The target was the bacterial addiction module toxin RelE: MPQSERPLIWVGSSRRDLRGFPRQVRREIGQALFAAQQGETDPAAKPLKGFGGRFVVEIIADHADDTWRAVYTVRFPEAIYVLHAFQKKSKRRIVTPKKDMDLIHRRLAEAERLHRERQN

The starting design was a minibinder of 63 residues: MEEFLKEYLTAEQIKKLIEKIKKAMEKGEEAVDQTLEQYEVFAGLDPKFEEKLRELVESLKKQ

Predicted structure:
């Protein structure tokens, strides 16, 4: 039972960045994160390629002509770690920019460190 | 207050939230706090959400 209701841990500036998104985007991302805390996967959430599995998940929210993303991981059983949130203005291809991928990798390592600290 | 919550929660989620708060009030303030923490994602995204949750709790206490 406890593993189906995981708390959120906000890594880096992820909470502050999300608070800057339009309200409708925040509502959609909030619903997807709420579902993740219940052990569910919202229809707007899919595995993010490049992480060797299905543990790193991106939430995609479209609003007006822009696309908004939030990335979380379910790799660690004690919490949902929110790694990054960003806006993607160009849609020529559905490709996460390198700078955002690099930040997600760094914050996943931070989440692993936080996880190990909680394993005392 | 319910109209603000609908900007983030479905009607069914609001109904379930109210039921959880009522049950938690029977157990005490710590249980109420723990119930509200289940909705921390929305409080984190909008500080008015936490304010409205506290107003909802007070409203239910006055029934």
């Amino acid at each position: 039972m406890p593993q189906s209701e995981r708390p959120l841990i906000w890594v880096g500036s992820s909470r502050r960045d999300l608070r800057g998104f339009p309200r409708q985007v925040r509502r959609e991302i909030g619903q997807a994160l709420f579902a993740a805390q219940q052990g569910e996967t919202d229809p707007a959430a899919k595995p993010l390629k490049g992480f060797g599995g299905r543990f790193v998940v991106e939430i995609i929210a479209d609003h007006a002509d822009d696309t908004w993303r939030a990335v979380y991981t379910v790799r660690f059983p004690e919490a949902i770690y929110v790694l990054h949130a960003f806006q993607k203005k160009s849609k020529r291809r559905i490709v996460t920019p390198k700078k955002d991928m690099d930040l997600i990798h760094r914050r996943l390592a931070e989440a692993e460190r936080l996880h190990r600290e909680r394993q005392n | 207050m319910e109209e603000f919550l609908k900007e983030y929660l479905t009607a069914e989620q609001i109904k379930k939230l109210i039921e959880k708060i009522k049950k938690a009030m029977e157990k005490g303030e710590e249980a109420v706090d723990q119930t509200l923490e289940q909705y921390e994602v929305f409080a984190g995204l909008d500080p008015k959400f936490e304010e409205k949750l506290r107003e909802l709790v007070e409203s239910l206490k006055k029934q």

The site on RelE combined helical residues, including R15, L18, R19, R23, R26, R27, G30, Q31, L33 and F34, with the strand residues L8 and W10. The binder initially laid Y39, V41 and F42 of its third helix, and L45 of the following loop, against this surface. Its E7 and D46 formed salt bridges with target R23 and R26, while its Y8 and Q13 supplied hydrogen bonds.

All structures and binding effects here were computed, not measured, and may be mistaken. Each mutant was compared with the parent sequence, meaning the best design up to that point. Mutations always refer to the binder.

Q13K, in the second helix, was predicted to bind worse. The glutamine had hydrogen-bonded to target Q31, whereas the lysine lay against target F34. Binder Y8 also lost its hydrogen bond to target R26. New contacts elsewhere, including a salt bridge from binder D46 to target R23, apparently did not compensate.

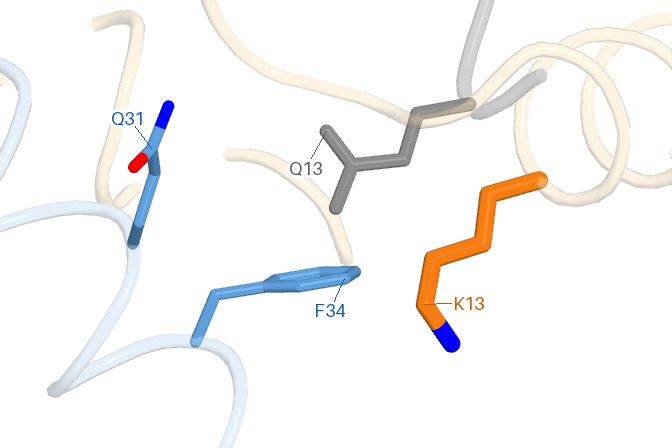
Q13K beside target Q31 and F34, with the old side chain in gray, the new one in orange and target residues in blue. Dashes in these pictures mark polar contacts in a single prediction; only those that persist from model to model count as bonds in the text.

L9Q, in the loop after the first helix, was far inferior by the score. The leucine had only grazed target Q31, yet the mutant could not be placed reliably on RelE. So small a contact does not explain the result; the leucine may have supported the binder's own fold.

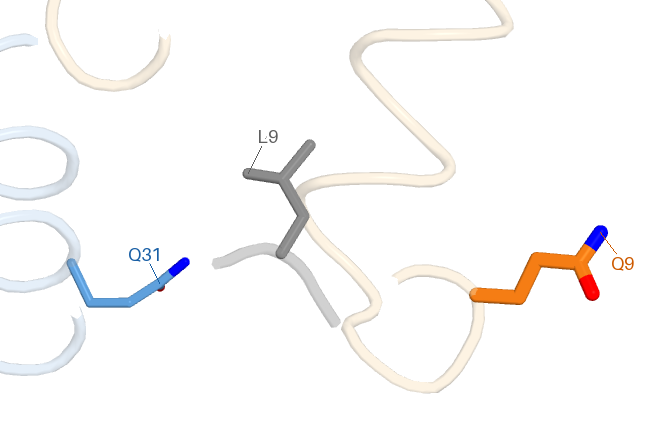
L9Q near target Q31, with the mutant laid onto the parent's pose.

Q13F/G44L came out behind in the prediction. F13 traded the hydrogen bond to target Q31 for contact with target F34. In the loop after the third helix, L44 reached target W10 and R15, but the glycine's backbone hydrogen bond to target R19 disappeared, as did contacts from binder Y8 and P47. Both replacements at position 13 had given up the same bond, although either mutation could have been responsible here.

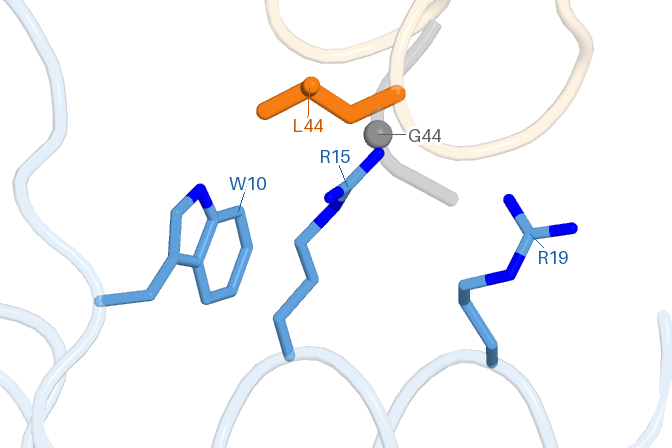
G44L with target W10, R15 and R19.

With V41I, in the third helix, predicted binding was weaker. The valine had nestled among target L8, G30, L33 and F34. Isoleucine kept these neighbors and added target W10, but binder Y8 lost its hydrogen bond to target R26. Even one extra carbon may have disturbed the seating of the binder.

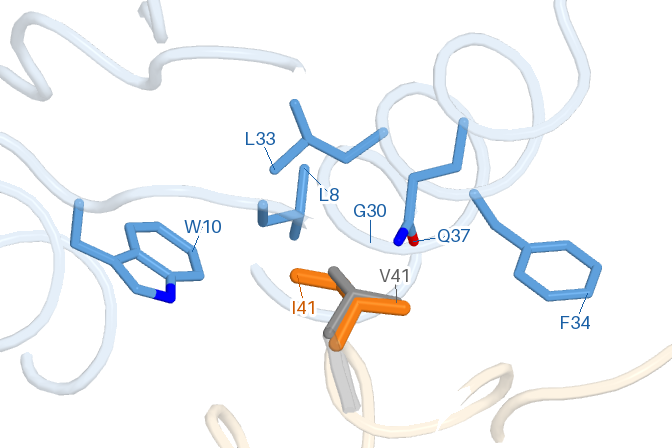
V41I among target L8, W10, G30, L33 and F34.

L45Q was expected to reduce affinity sharply. This loop leucine had rested against target L18 and R26, with a backbone hydrogen bond to the latter, and the mutant yielded no dependable model of the complex. A polar amide was probably a poor substitute for a side chain that covered nonpolar surface.

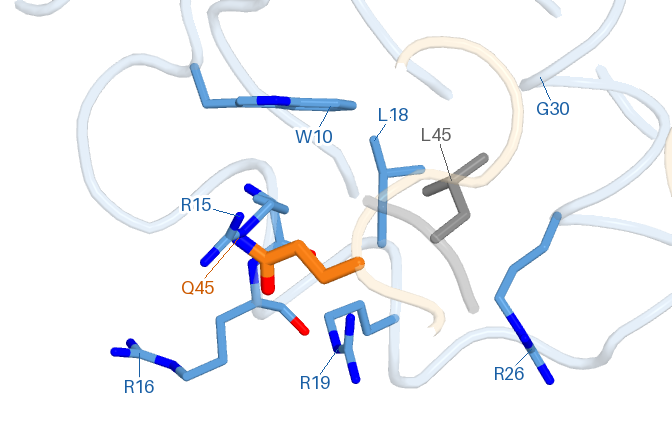
L45Q near target L18, R19 and R26, superimposed on the parent's pose.

L9T/V41M fell far behind in the prediction, and its position on RelE was uncertain. It removed the loop leucine again and put a longer, flexible side chain where valine had met target L8, G30, L33 and F34. Both positions had already proved sensitive, so neither mutation could be singled out.

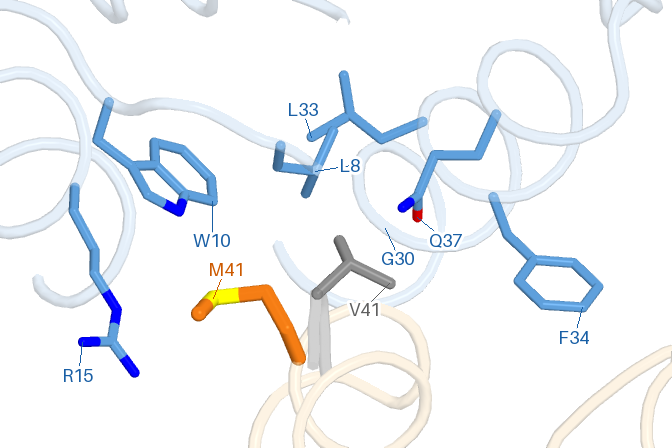
V41M among target L8, G30, L33 and F34.

F42L/L45F was predicted to bind better and became the parent sequence. In the third helix, L42 kept contact with target Q31 and F34 but no longer reached G30. F45 lay against target W10, R15, L18 and R19, a plausible home for an aromatic ring, which can cover both hydrophobic groups and arginine side chains.

The binder also shifted. Its E37 gained a hydrogen bond to target W10 and a salt bridge with target R15, and its V41 reached W10, while its E7 and Y8 lost contacts with target R26 and R27. The gain could not be divided between the two mutations.

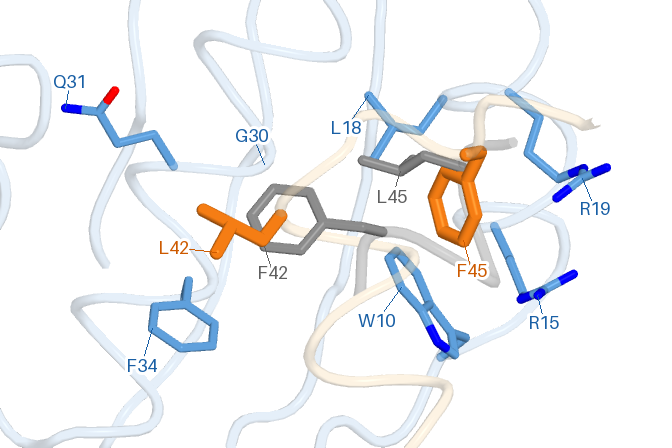
L45F and F42L with target W10, R15, L18, R19, Q31 and F34.

E50Q, in the fourth helix, left predicted binding about the same. Removing the charge broke a salt bridge with target R19, and binder E37 lost its bonds to target W10 and R15. Contacts gained by binder Y8, Q38 and V41 may have offset these losses. The parent sequence was retained.

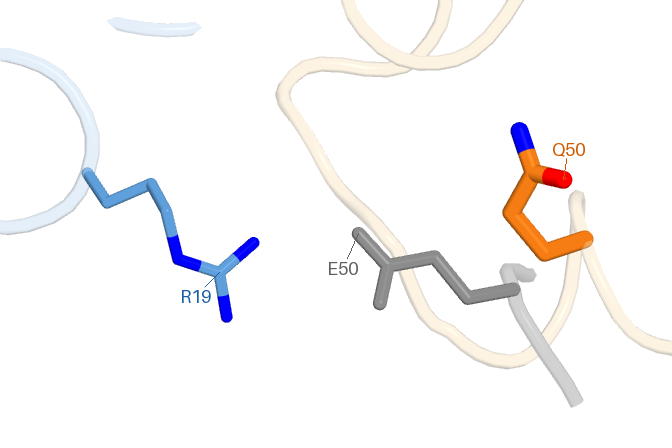
E50Q beside target R19.

L42E was predicted to bind much worse. Glutamate still lay against target Q31 and F34, but the neighboring binder V41 lost contact with target G30 and L33. A carboxylate is costly to shield from water, and here it probably also loosened the adjacent hydrophobic packing.

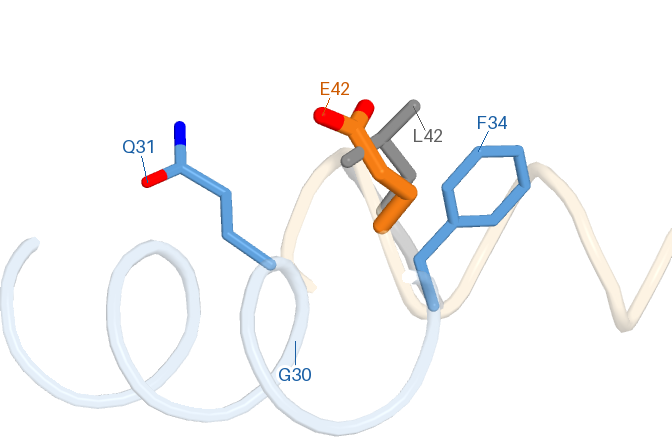
L42E with target G30, Q31 and F34.

E50D was roughly level with the parent sequence by the score and was not adopted. The shorter acid only brushed target R19, where glutamate had formed a salt bridge. Together with E50Q, this suggested that the bridge contributed little.

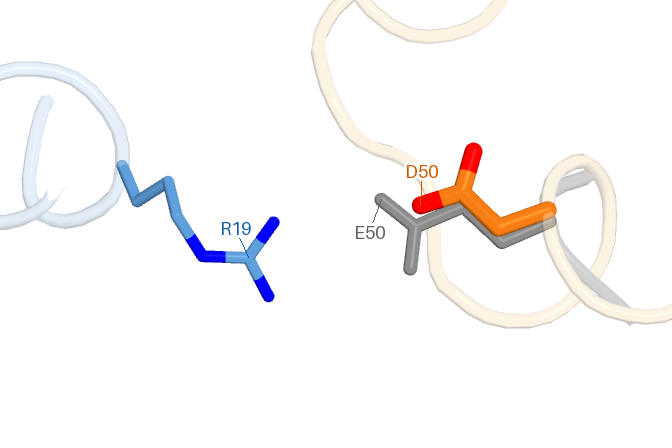
E50D beside target R19.

For E37D/V41F, both in the third helix, predicted binding was far weaker, and no trustworthy arrangement of the complex emerged. Aspartate shortened the side chain that had bonded to target W10 and R15, while phenylalanine put a large ring in valine's place among target L8, W10, G30 and L33. Lost reach, crowding or both could have been responsible.

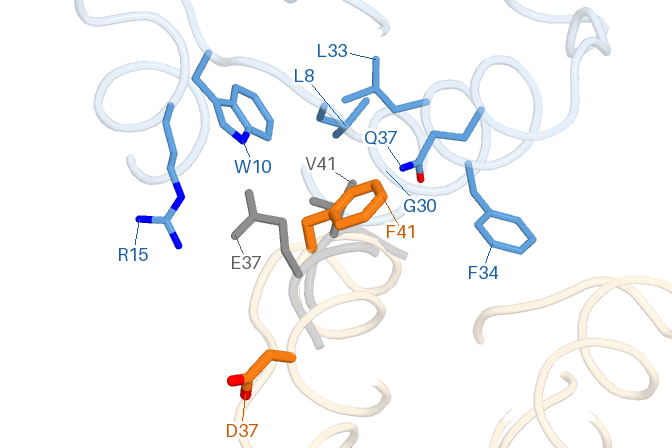
V41F and E37D with target L8, W10, R15, G30 and L33.

E51K, in the fourth helix, was expected to leave affinity essentially unchanged and was not kept. Neither side chain made a lasting contact with RelE, which probably explained why even a charge reversal was tolerated.

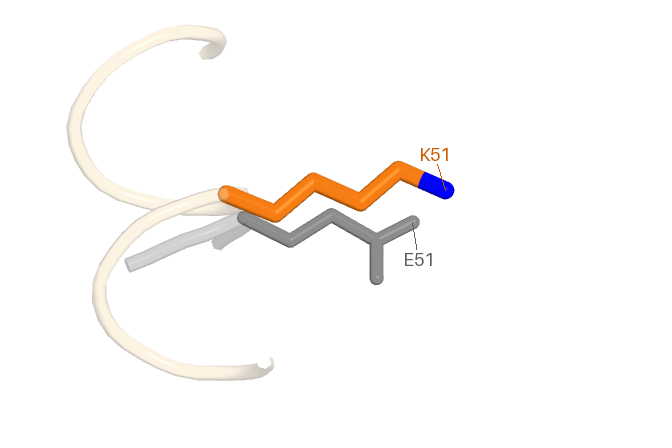
E51K, with no target residue close enough to be drawn.

Q34V/Q38E, in the third helix, was inferior by the score. Binder V34 touched target P7, as the glutamine had. Binder Q38 had hydrogen-bonded to target E5 and lain against target F34, but its replacement met target Q37 instead. Repulsion between the new glutamate and target E5 was one possible cause, though the mutations were not tested separately.

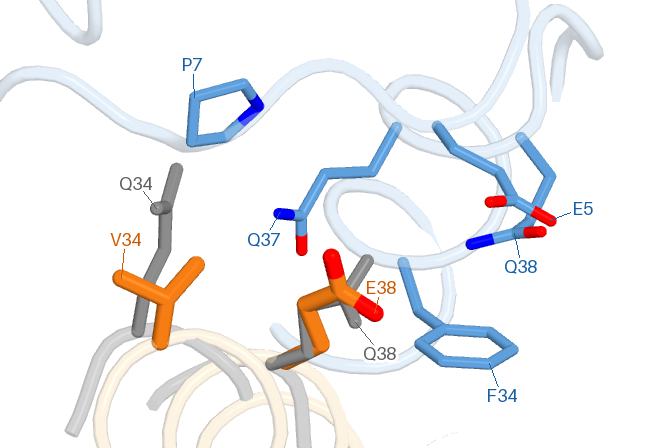
Q38E and Q34V with target E5, P7, F34 and Q37.

E37Y/V41F was expected to reduce affinity greatly. Y37 leaned on target W10 and R15 without glutamate's hydrogen bond or salt bridge. F41 contacted target L8, G30, L33, F34 and Q37 but lost W10. Although binder Q13 and Q38 also gained contacts, the added packing apparently could not make up for lost polar bonds, excess bulk or both.

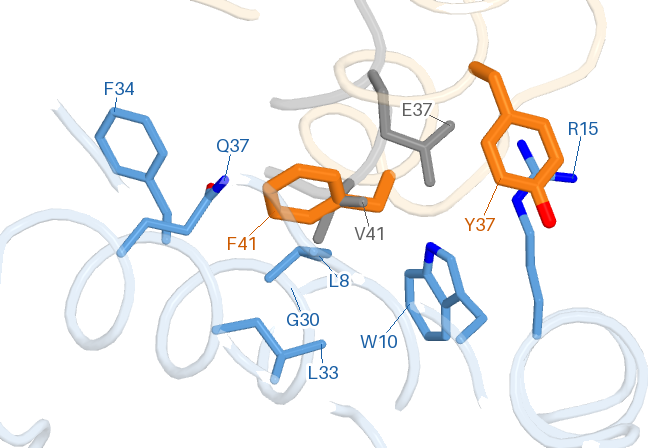
V41F and E37Y with target L8, W10, R15, L33 and F34.

E37K was predicted to bind worse. The hydrogen bond to target W10 and the salt bridge with target R15 both vanished, and the lysine found no stable partner. This single mutation supported a role for the acid, since lysine cannot accept the indole's hydrogen bond and carries the same charge as arginine.

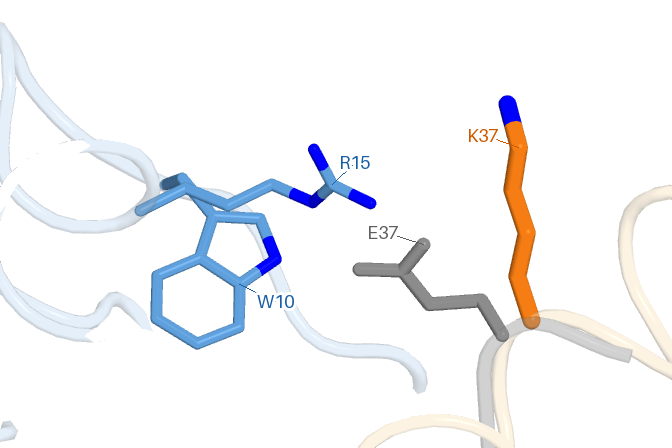
E37K near target W10 and R15.

Q38S came out ahead in the prediction and was carried forward as the parent sequence. Serine gave up the hydrogen bond to target E5, kept contact with target F34 and formed a hydrogen bond to target Q37. A short hydroxyl side chain may have suited this spot because it could reach a nearby partner with little loss of flexibility.

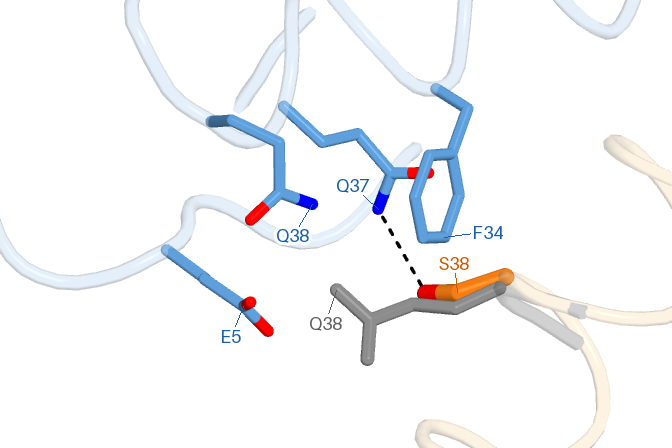
Q38S with target E5, F34 and Q37.

With E37Q, predicted binding was weaker. Glutamine is nearly the same size as glutamate, yet it lost the bonds to target W10 and R15 and only skimmed target L8 and W10. Binder V41 also lost contact with target L33. The comparison pointed to the negative charge as the useful feature.

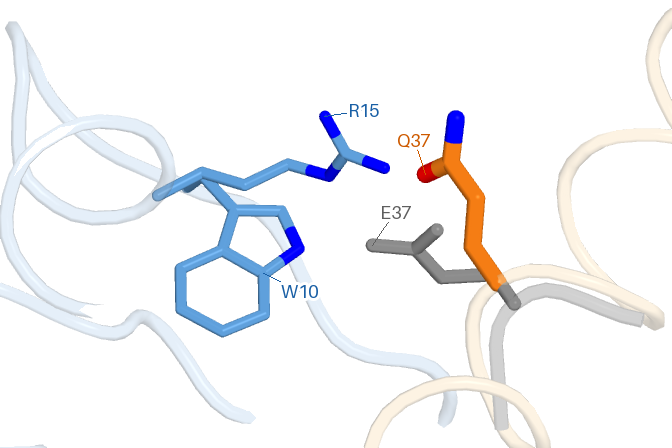
E37Q near target W10 and R15.

E37Y/F45Y came out behind in the prediction. Both tyrosines hydrogen-bonded to target W10, and Y45 preserved the ring's contacts with target W10, R15, L18 and R19. However, the salt bridge with R15 was gone, binder V41 exchanged target W10 for F34, and binder S38 bonded to target Q37 only through the backbone. The result matched the other replacements of E37, leaving the effect of F45Y alone unknown.

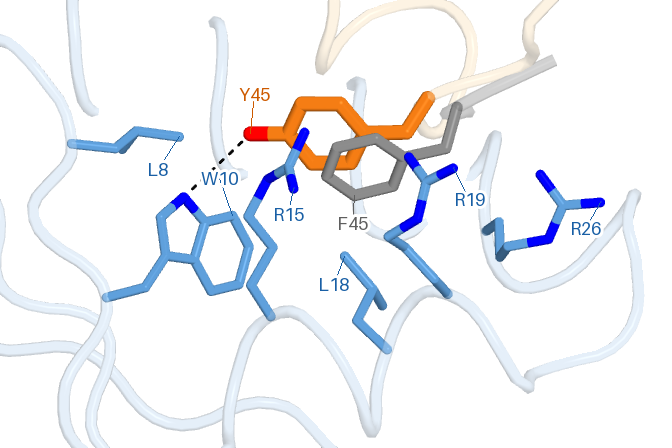
F45Y with target W10, R15, L18 and R19.

A43V, at the end of the third helix, was superior by the score and was kept. Alanine and valine both made only glancing contact with target R27, so the contacts did not explain the gain.

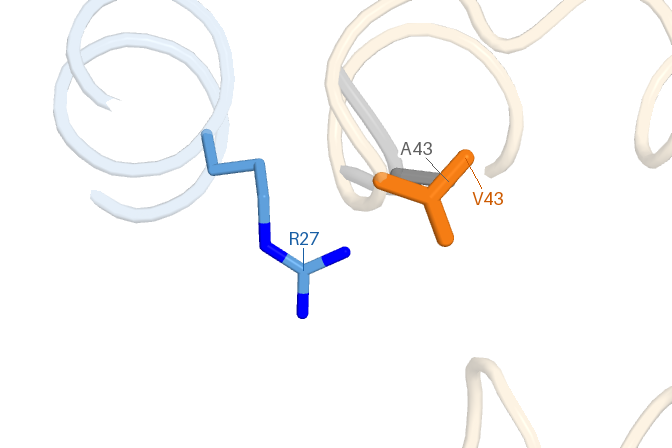
A43V beside target R27.

The best design overall carried F42L/L45F/Q38S/A43V: MEEFLKEYLTAEQIKKLIEKIKKAMEKGEEAVDQTLESYEVLVGFDPKFEEKLRELVESLKKQ

It was predicted to bind far better than the starting design, and its interface was modelled with confidence. Around the central contacts, binder K20 formed a salt bridge with target E5, and binder E40, D46 and E50 paired with target R15, R23 and R19, respectively.

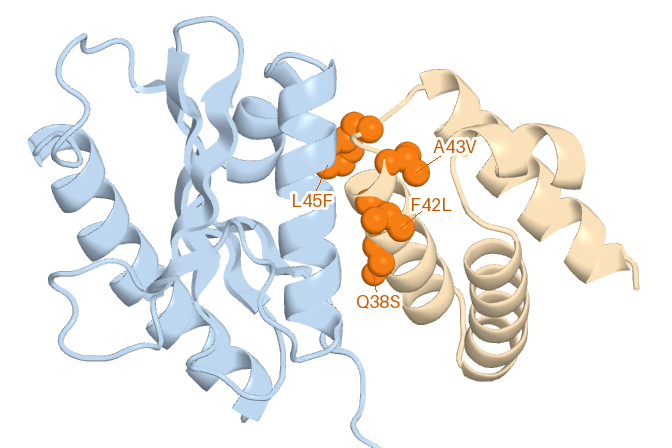
The final complex, with RelE in pale blue, the binder in pale orange and side chains that differ from the start as orange spheres.

Against RelE, the predictions favored a closely fitted hydrophobic center on the binder's third helix and following loop. That meant a compact valine at binder position 41, against target L8, W10, G30 and L33; a nonpolar residue at 42, against target Q31 and F34; and a hydrophobic residue at 45, against target W10, R15, L18 and R19. Leucine at 42 with phenylalanine at 45 was the best pairing tried. Beside this center, they favored glutamate at 37 for target W10 and R15, serine at 38 for target Q37, and valine at 43 for reasons that remained unclear.

The predictions disfavored larger side chains at binder position 41, an acid at 42, a polar amide at 45 and loss of the glutamate at 37. In the starting design they also disfavored replacing binder L9 or Q13, whereas positions 50 and 51 later tolerated the changes tried. Additional contacts alone did not ensure stronger predicted binding; size, polarity and charge had to suit the target residues nearby.